The target is Anaphase-promoting complex subunit 4 WD40 domain-containing protein, from Bilateria.

Target sequence: MEVFKPAAPEKGPGPRDGVHPKATRLPSAPALDVDWQNNTTFASCSTDMCIHVCRLGCDRPVKTFQGHTNEVNAIKWDPSGMLLASCSDDMTLKIWSMKQDTCVHDLQAHSKEIYTIKWSPTGPATSNPNSSIMLASASFDSTVRLWDVERGVCIHTLTKHQEPVYSVAFSPDGKYLASGSFDKCVHIWNTQSGSLVHSYRGTGGIFEVCWNARGDKVGASASDGSVCVLDLRK

Starting nanobody, numbered sequentially along the chain: EVQLVESGGGLVQTGGSLRLSCTASGSIRSFAFMGWYRQVPGTQYELVAGIFKGGITEYEDSVKGRFTISRDNAKNTLYLQMNSLKPEDTGMYYCAGALKGELPLSWGQGTQVTVSS

The two are predicted to dock like this:
Amino acid sequence: MEVFKPAAPEKGPGPRDGVHPKATRLPSAPALDVDWQNNTTFASCSTDMCIHVCRLGCDRPVKTFQGHTNEVNAIKWDPSGMLLASCSDDMTLKIWSMKQDTCVHDLQAHSKEIYTIKWSPTGPATSNPNSSIMLASASFDSTVRLWDVERGVCIHTLTKHQEPVYSVAFSPDGKYLASGSFDKCVHIWNTQSGSLVHSYRGTGGIFEVCWNARGDKVGASASDGSVCVLDLRK
Amino acid sequence: EVQLVESGGGLVQTGGSLRLSCTASGSIRSFAFMGWYRQVPGTQYELVAGIFKGGITEYEDSVKGRFTISRDNAKNTLYLQMNSLKPEDTGMYYCAGALKGELPLSWGQGTQVTVSS
């Protein structure tokens, strides 16, 4: 395990303003999350409890999903772009399709706010086409849940964290899940069995975890400014 | 890209107070974590106070009871209220935030706090 603490930026000129994405002028609040469906269509969510699907060159959303009763914290298209997942302070995770106005699944099991979600990198549109499609959710109830989206059921409730969970990430082959929490821990889970595989205790609350492309290392960012790298082959 | 701009630093006598402000170009609601860090030249920076989405706060031991972190979502601003200042609190203070999907923090430019005897 290696721990890095990047230097704070030195005082100097601000970032250059030479490259700005062309923004669609919307009267709504700033987005809390965005995710691209494809090269021209994206979803966004904000504090208005709605999810808007927008296409470049259009002044208005091409679809609006309503149903959440509090802030929508994260949205993610599945790898195929067929389904959109959303999670909210209303403690629900919802699955949407462009083919209908109401959600395909309304997933209610978390007992506190759901902060983030990730799709497994599995199924027909992925490098792992024969593995089951899963969704992971991280909640302020200190649990991570794994969901079978086709059946609309919770497969595993992953309990070890003692504080709110802020990040989850699947390994590139979908066999493992990393989770990071305010409790300063990163846990690595087997996605098939739901078993804890590894634990690491850091020096600050964990707000982001990610896997390298090979799937043998996990990076984690902490509130003390450190970044640690876990090597799972050891 | 979200920019963070600090203000409110300056020179103050021991026992005095300052309030630091950090204004974001985007919504501060999108940060998983925001914090104030300080650095004396030649040392590593340290987290002074932090606030996670959902309201959990943390403080360095030496500032507990004297400093208060807060956020005003309507003004898109993070604050650090610094009371009972000591010469040991002197340093460059940075606002930083954690955006979803990014490992490194997004940092402001810093504001100097100097506490005289």
């Amino acid at each position: 395990m290696e721990v890095f603490k990047p230097a704070a930026p030195e005082k100097g000129p601000g970032p250059r303003d030479g490259v700005h994405p062309k923004a669609t002028r919307l009267p709504s609040a700033p987005a809390l999350d965005v995710d691209w469906q494809n090269n021209t269509t994206f979803a966004s969510c904000s504090t208005d409890m709605c999810i808007h699907v927008c296409r470049l060159g259009c002044d208005r959303p091409v679809k609006t999903f309503q149903g959440h009763t509090n802030e929508v914290n994260a949205i993610k298209w599945d790898p195929s772009g067929m389904l959109l997942a959303s999670c909210s302070d209303d403690m629900t995770l919802k699955i949407w399709s462009m083919k209908q106005d109401t959600c395909v699944h309304d997933l209610q099991a978390h007992s506190k706010e759901i902060y983030t979600i990730k799709w497994s990198p599995t199924g027909p549109a992925t490098s792992n086409p024969n593995s089951s499609i899963m969704l992971a959710s991280a909640s302020f109830d200190s649990t991570v849940r794994l969901w079978d989206v086709e059946r609309g059921v919770c497969i595993h409730t992953l309990t070890k964290h003692q504080e709110p969970v802020y990040s989850v990430a699947f390994s590139p082959d979908g066999k493992y899940l990393a989770s990071g929490s305010f409790d300063k821990c990163v846990h690595i889970w087997n996605t098939q069995s739901g078993s804890l595989v590894h634990s690491y205790r850091g020096t600050g609350g964990i707000f982001e975890v990610c896997w390298n492309a090979r799937g043998d290392k996990v990076g984690a960012s902490a509130s003390d400014g450190s970044v640690c790298v876990l090597d799972l082959r050891k | 890209e979200v920019q963070l701009v600090e203000s409110g630093g300056g020179l103050v006598q021991t026992g005095g107070s300052l309030r630091l402000s950090c204004t974001a170009s985007g919504s501060i609601r999108s940060f998983a974590f925001m914090g104030w860090y300080r650095q004396v030249p030649g040392t590593q920076y340290e987290l002074v106070a932090g606030i996670f989405k959902g309201g959990i706060t943390e403080y360095e031991d030496s500032v507990k009871g004297r400093f208060t972190i807060s956020r005003d979502n309507a003004k898109n601003t993070l604050y650090l209220q610094m009371n009972s200042l000591k010469p040991e609190d002197t340093g460059m203070y940075y606002c930083a935030g954690a955006l979803k999907g990014e490992l490194p923090l997004s940092w402001g430019q810093g504001t100097q706090v100097t506490v005289s005897s």

All structures and binding effects here come from computation, not measurement.

Is the variant with Phe31→Trp, Glu58→Tyr, Lys100→Tyr and Gly101→Asn predicted to enhance binding? The binder's Phe31 grazes target Tyr115, and its Glu58 rests on target Phe182 and hydrogen-bonds to Ser223. In CDR3, Lys100 lies against target Tyr115 and bonds to its backbone and Asn73's, while Gly101's backbone bonds to target Glu208.

Result: No, predicted binding falls sharply, and the starting design remains the parent sequence. No reliable pose emerges, so the cause is unclear, though larger residues may disrupt these polar contacts.

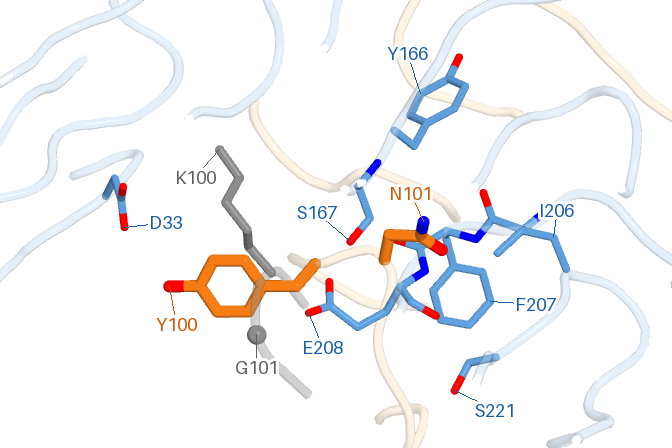
Lys100→Tyr and Gly101→Asn overlaid on the earlier pose, with old side chains gray, new ones orange and target residues, including Phe207 and Glu208, blue. Dashes in these pictures mark polar contacts in a single prediction; the text follows the consensus of the predictions, so the two can differ.

Is Ser30→Thr with Ala32→Trp a predicted upgrade? In CDR1, Ser30 brushes target Ala31, Leu32 and Tyr115, while Ala32 sits against target Tyr115 and bonds to it through the backbone.

Result: No, a large downgrade, so the parent sequence stays. Thr30 meets target Leu32, and Trp32 reaches target Tyr115, Thr116 and Tyr166. However, the backbone bond at position 32 disappears and framework Tyr45 loses target Lys5, suggesting that the bulky ring unseats the binder.

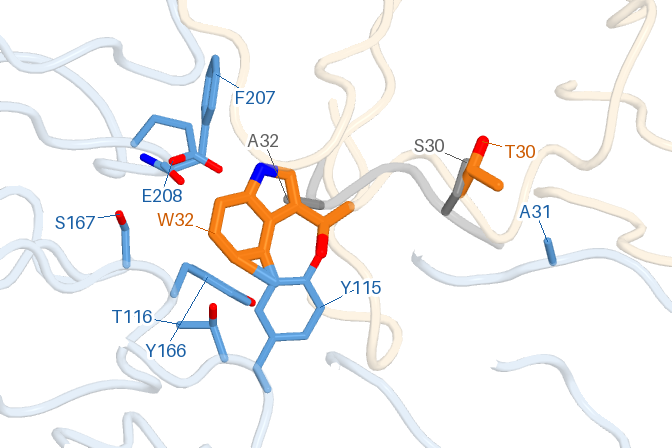
Ala32→Trp and Ser30→Thr near target Ala31, Tyr115 and Tyr166.

Say we engineer in Glu58→Trp and Leu103→Ala: is a gain, a loss or no real change expected? Glu58, in CDR2, contacts target Phe182 and Ser223. Leu103, in CDR3, lies against target Glu208, Cys210 and Ala220, with a backbone bond to Ser221.

Result: A large loss, and neither replacement is kept. The model finds no dependable pose. Tryptophan may fit poorly where glutamate accepts a hydrogen bond, but this step cannot separate the replacements.

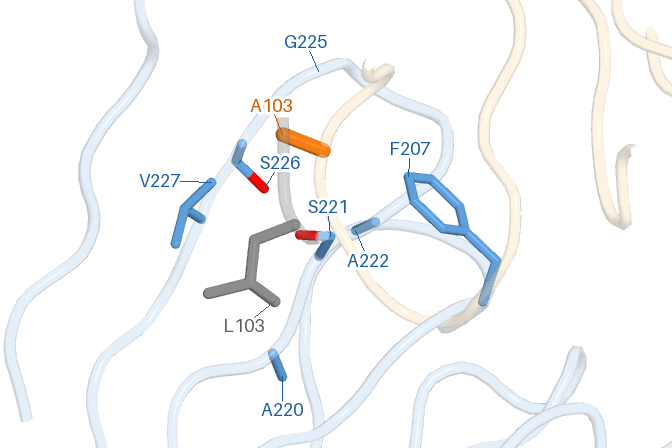
Leu103→Ala overlaid on the earlier pose, near target Ala220 and Ser221.

Do Ser30→Arg, Ala32→Val, Gly55→Asn and Glu102→Ser undermine the parent sequence's predicted binding? Ser30 and Ala32 border target Tyr115, Gly55 makes no lasting contact, and Glu102 skims target Phe207 and Glu208.

Result: No, they build on it, and this variant becomes the parent sequence. Val32 nestles among target Tyr115, Tyr166 and Phe207, Arg30 meets target Leu32, and the binder's Phe52 gains Phe207. Asn55 and Ser102 make no lasting contact. Valine may fill the aromatic hollow without tryptophan's bulk, and removing Glu102 may ease repulsion from target Glu208.

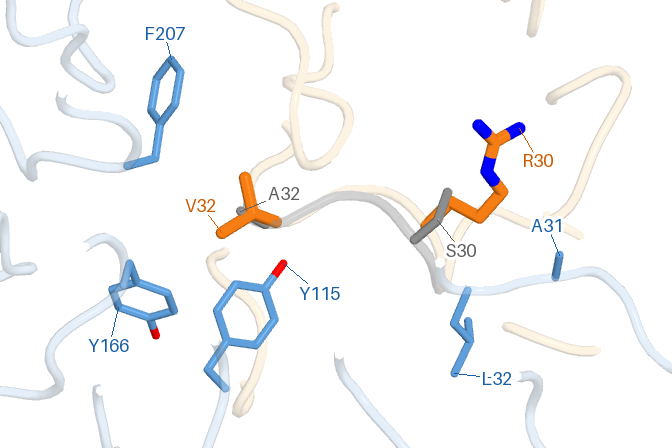
Ala32→Val and Ser30→Arg with target Leu32, Tyr115, Tyr166 and Phe207.

Could you tell me whether Ile56→Pro and Thr57→Ile improve predicted affinity? In CDR2, Ile56 leans on target Pro164 and Phe182, and Thr57 just reaches Phe182.

Result: Yes, predicted affinity improves, and both join the parent sequence. Pro56 keeps only target Phe182, which Ile57 still just reaches. The contacts do not explain the gain; proline may stiffen the loop in a useful shape.

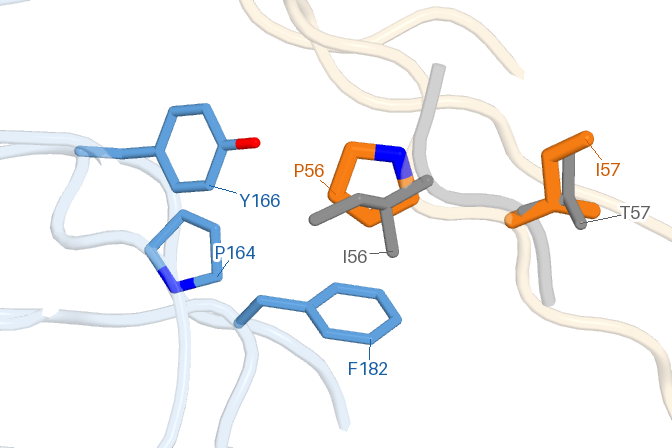
Ile56→Pro and Thr57→Ile beside target Pro164 and Phe182.

Are Ser27→Arg, Phe52→Val, Glu58→Asn and Ala98→Ile expected to enhance binding? Ser27 brushes target Pro30, and Phe52 sits among target Tyr166, Phe182, Gly205, Phe207 and Ser223. Glu58 holds target Phe182 and Ser223, and Ala98 touches target Phe207.

Result: No, predicted binding is greatly reduced, and the parent sequence stands. The binder shifts, with Val52 losing target Phe182, Gly205 and Ser223 and Asn58 losing contact altogether. Ile98 adds target Ser221 and Ala222, but this apparently cannot offset the weakened CDR2 grip.

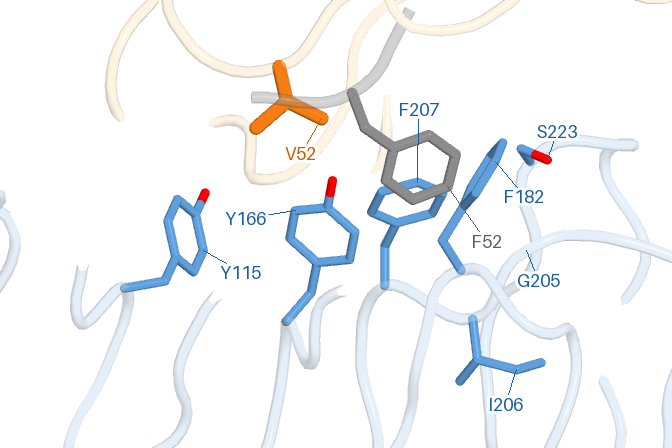
Phe52→Val among target Tyr166, Phe182 and Phe207.

Does Ile57→Leu with Glu58→Lys model as an upgrade? Ile57 grazes target Phe182, while Glu58 rests on that ring and bonds to target Ser223.

Result: No, a steep downgrade, and both are dropped. Leu57 settles on target Phe182, but Lys58 loses the Ser223 bond and the binder moves, pulling its Phe52 off Phe182. Lysine cannot accept a hydrogen bond as glutamate does, which may be why.

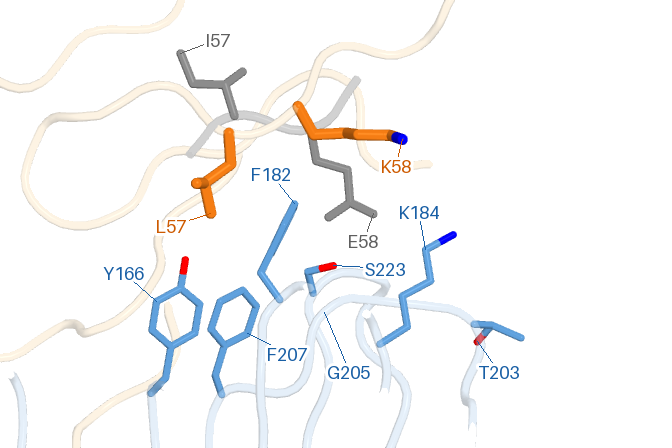
Glu58→Lys and Ile57→Leu near target Phe182, Lys184 and Ser223.

Suppose we introduce Arg30→Ser, Asn55→Asp, Pro56→Ile and Leu99→Arg: a predicted gain, loss or no real change? Arg30 now only brushes target Ala31 and Leu32, Pro56 rests on target Phe182, and Asn55 and Leu99 have no stable partner.

Result: A loss, leaving the parent sequence unchanged. Ile56 regains target Pro164, Asp55 and Arg99 find no partner, and the binder's Arg29 slips off target Leu32. Undoing parts of earlier gains may be the cost.

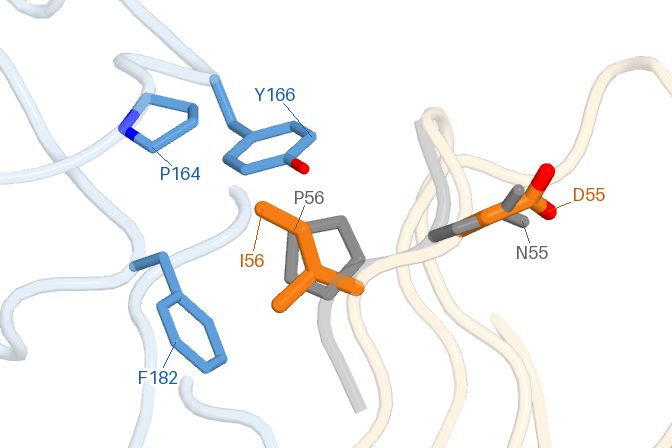
Pro56→Ile and Asn55→Asp near target Pro164 and Phe182.

Do Ile57→Val, Gly101→Asp, Ser102→Leu and Leu103→Lys undermine the modelled binding? Ile57 skims target Phe182, and Gly101 and Ser102 skim target Glu208. Leu103 lies on target Glu208 and Cys210, with its backbone bonded to Ser221.

Result: Yes, they undermine it and are discarded. Leu102 and Lys103 make no lasting contact, and Asp101 comes close to target Asp33 and Glu208. Repulsion between these acids is a likely contributor.

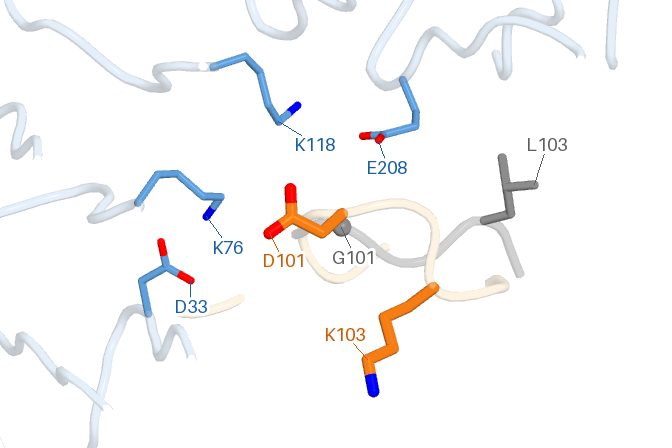
Leu103→Lys and Gly101→Asp near target Asp33, Lys118 and Glu208, with the old binder overlaid on the new pose.

Would you tell me whether Phe52→Tyr and Leu105→Glu improve computed affinity? Phe52 occupies the target's patch of Tyr166, Phe182 and Phe207, and CDR3's Leu105 also covers Phe207.

Result: No, computed affinity drops steeply, so the parent sequence stays. In a shifted pose, Tyr52 loses target Tyr166 and Gly205, Glu105 finds no partner, and the binder's Phe33 leaves target Phe207 and Ser223. This greasy patch probably tolerates neither a hydroxyl nor a charge well.

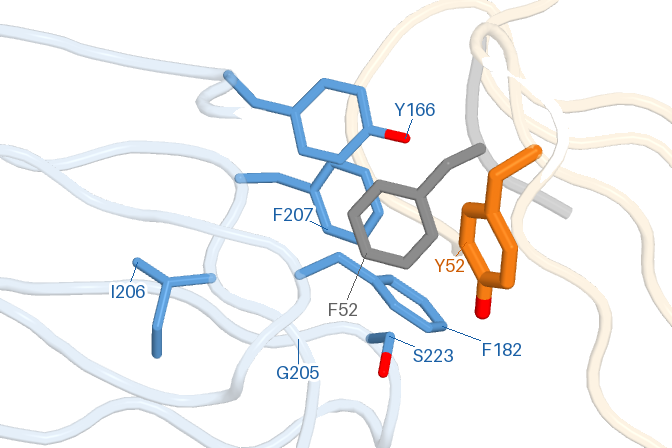
Phe52→Tyr among target Tyr166, Phe182, Gly205 and Phe207.

Is the variant with Ser27→Arg, Arg29→Thr, Pro56→Ile and Lys100→Met predicted to bind better? Ser27 grazes target Pro30, and Arg29 touches target Leu32 and Thr47 and forms a salt bridge with Glu71. Pro56 meets target Phe182, and Lys100 bonds to the target backbone at Asn73 and Tyr115.

Result: No, predicted binding is much weaker, and nothing carries forward. Arg27 settles on target Pro30 and Ile56 adds Pro164, but Thr29 loses contact and Met100's side chain cannot donate hydrogen bonds. The lost polar anchors probably outweigh the added packing.

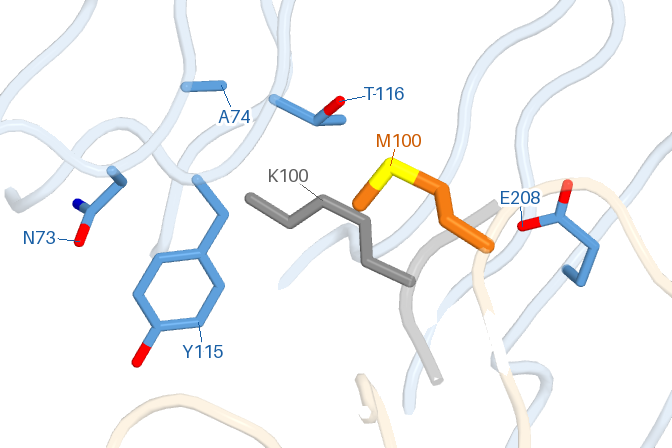
Lys100→Met near target Asn73, Tyr115, Thr116 and Glu208.

Are Arg30→Trp, Phe52→Ile, Lys53→Met and Lys100→Ile a predicted upgrade? Arg30 brushes target Ala31 and Leu32, Phe52 fills the aromatic patch, and Lys100 bonds to the target backbone. Lys53 pairs with target Glu71, lies on Tyr115 and Phe140, and bonds through its backbone to Tyr166.

Result: No, a major downgrade, and all are rejected. With no trustworthy pose, the cause is uncertain, though Phe52 and Lys100 are again replaced.

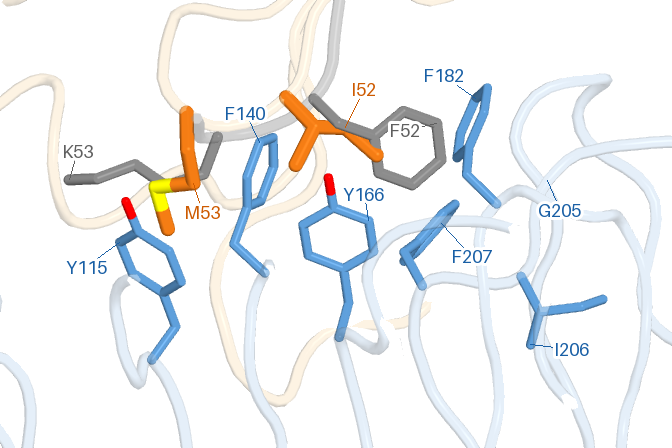
Phe52→Ile and Lys53→Met near target Tyr115, Phe140, Tyr166 and Phe182.

Say we make Phe52→Leu and Lys53→Arg: does the model give a gain, a loss or no real change? Phe52 spans target Tyr166, Phe182, Gly205, Phe207 and Ser223, while Lys53 reaches target Glu71, Tyr115, Phe140 and Tyr166.

Result: A large loss, and the parent sequence holds. Arg53 adds a salt bridge to target Asp89 and a hydrogen bond to Asn73, but Leu52 keeps only target Tyr166 and Phe182. Extra polar bonds seem unable to make up for the flat ring.

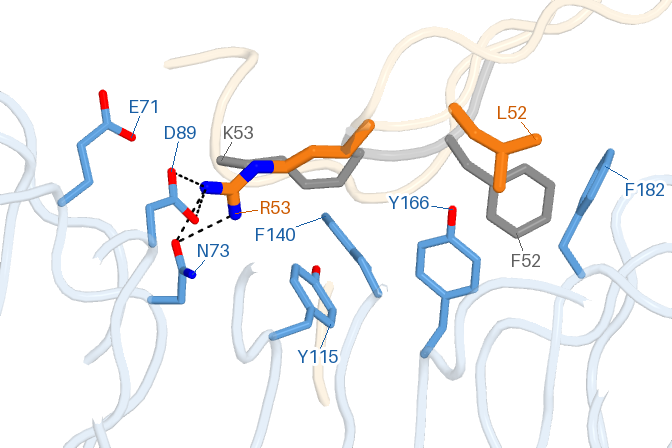
Lys53→Arg and Phe52→Leu with target Glu71, Asp89, Tyr166 and Phe182.

Are Gly54→Asn and Ile57→Gln expected to undermine binding? In CDR2, Gly54 lightly touches target Phe140, and Ile57 target Phe182.

Result: Yes, they undermine it, and neither is retained. Asn54 presses on target Phe140, Gln57 still skims Phe182, and the binder's Lys53 loses target Glu71. The contacts give no clear cause; the loop may need glycine's flexibility or isoleucine's shape.

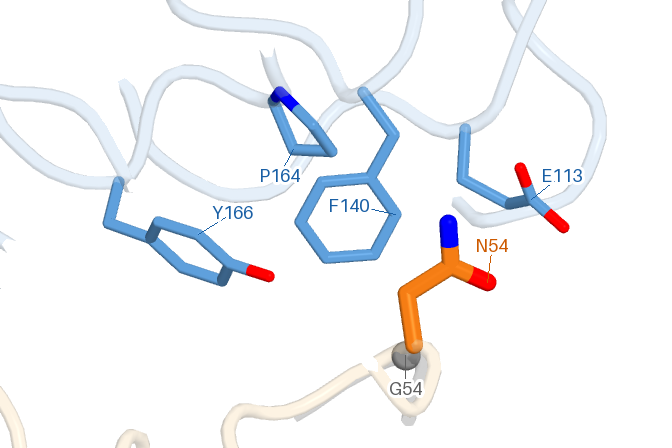
Gly54→Asn near target Glu113, Phe140 and Pro164.

Could you say whether Lys53→Gln and Leu103→Ser improve predicted affinity? Lys53 has its salt bridge to target Glu71 and contacts with Tyr115, Phe140 and Tyr166. Leu103 touches target Glu208, Cys210 and Ser221.

Result: Yes, predicted affinity improves, making this the parent sequence. Gln53 keeps target Tyr115 and the backbone bond to Tyr166, while Ser103 only brushes target Phe207, Glu208 and Ser221. The sparser contacts do not explain the gain, but they show that neither the salt bridge nor the leucine is essential in the model.

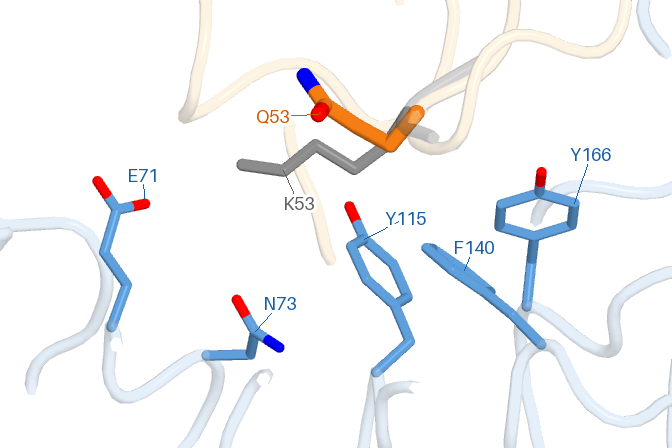
Lys53→Gln near target Glu71, Tyr115 and Tyr166.

Does the Phe31→Ser and Lys100→Ser variant enhance modelled binding? Phe31 grazes target Tyr115, while Lys100 lies on it and bonds to the target backbone there and at Asn73.

Result: No, it reduces modelled binding and is set aside. Ser31 still grazes target Tyr115 and the binder's Arg30 picks up target Asn73, but Ser100 loses contact. Serine is probably too short to stand in for lysine.

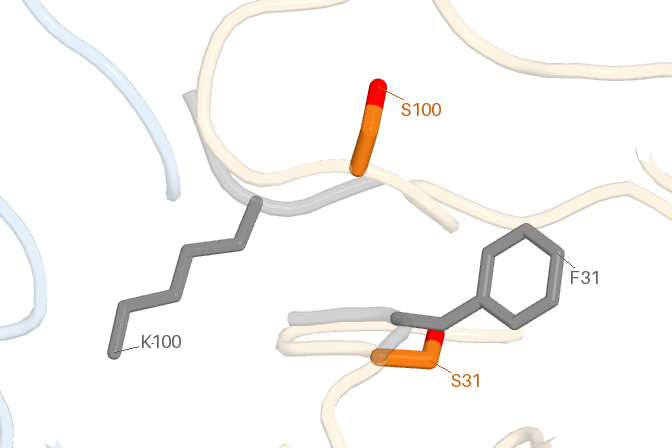
Lys100→Ser and Phe31→Ser, with the old binder overlaid on the new pose.

The best design is the one that introduces Gln53 and Ser103, carrying forward Arg30, Val32, Asn55, Pro56, Ile57 and Ser102. It is predicted to bind far better than the start, with a confidently modelled interface.

Final sequence: EVQLVESGGGLVQTGGSLRLSCTASGSIRRFVFMGWYRQVPGTQYELVAGIFQGNPIEYEDSVKGRFTISRDNAKNTLYLQMNSLKPEDTGMYYCAGALKGSSPLSWGQGTQVTVSS

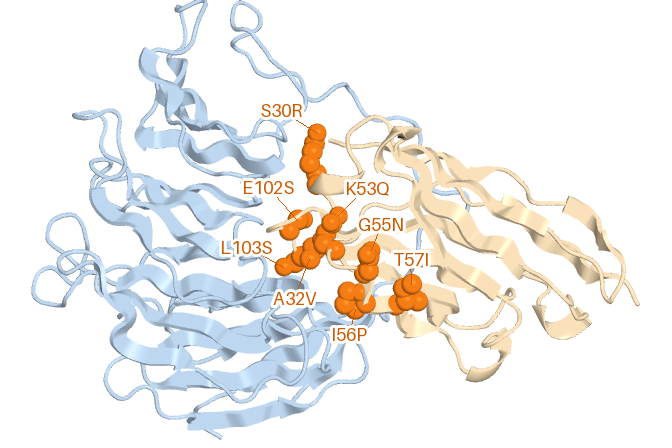
The final complex, with the target pale blue, the binder pale orange and side chains that differ from the start as orange spheres.

What does this target want from a binder? The predictions favor nonpolar cover for its Tyr115, Tyr166, Phe182 and Phe207, supplied by the binder's Phe52, Phe33, compact Val32, Pro56, Ala98 and Leu105. They also favor well-placed polar groups: Lys100 reaching the target backbone at Asn73 and Tyr115, Glu58 bonding to target Ser223, and Arg29 pairing with target Glu71. Neutral Gln53 and small Ser103 do well together. The framework contributes too, with Tyr45 and Trp107 along target Lys5 to Pro9 and Tyr37 and Leu47 at target Ser223, though no step tests these.

Every step replaces several residues, so individual credit is inferred. Still, the predictions argue against replacing the binder's Phe52, Glu58 or Lys100, placing a bulky ring at position 32, putting an acid near target Asp33 and Glu208, or setting a charge against target Phe207.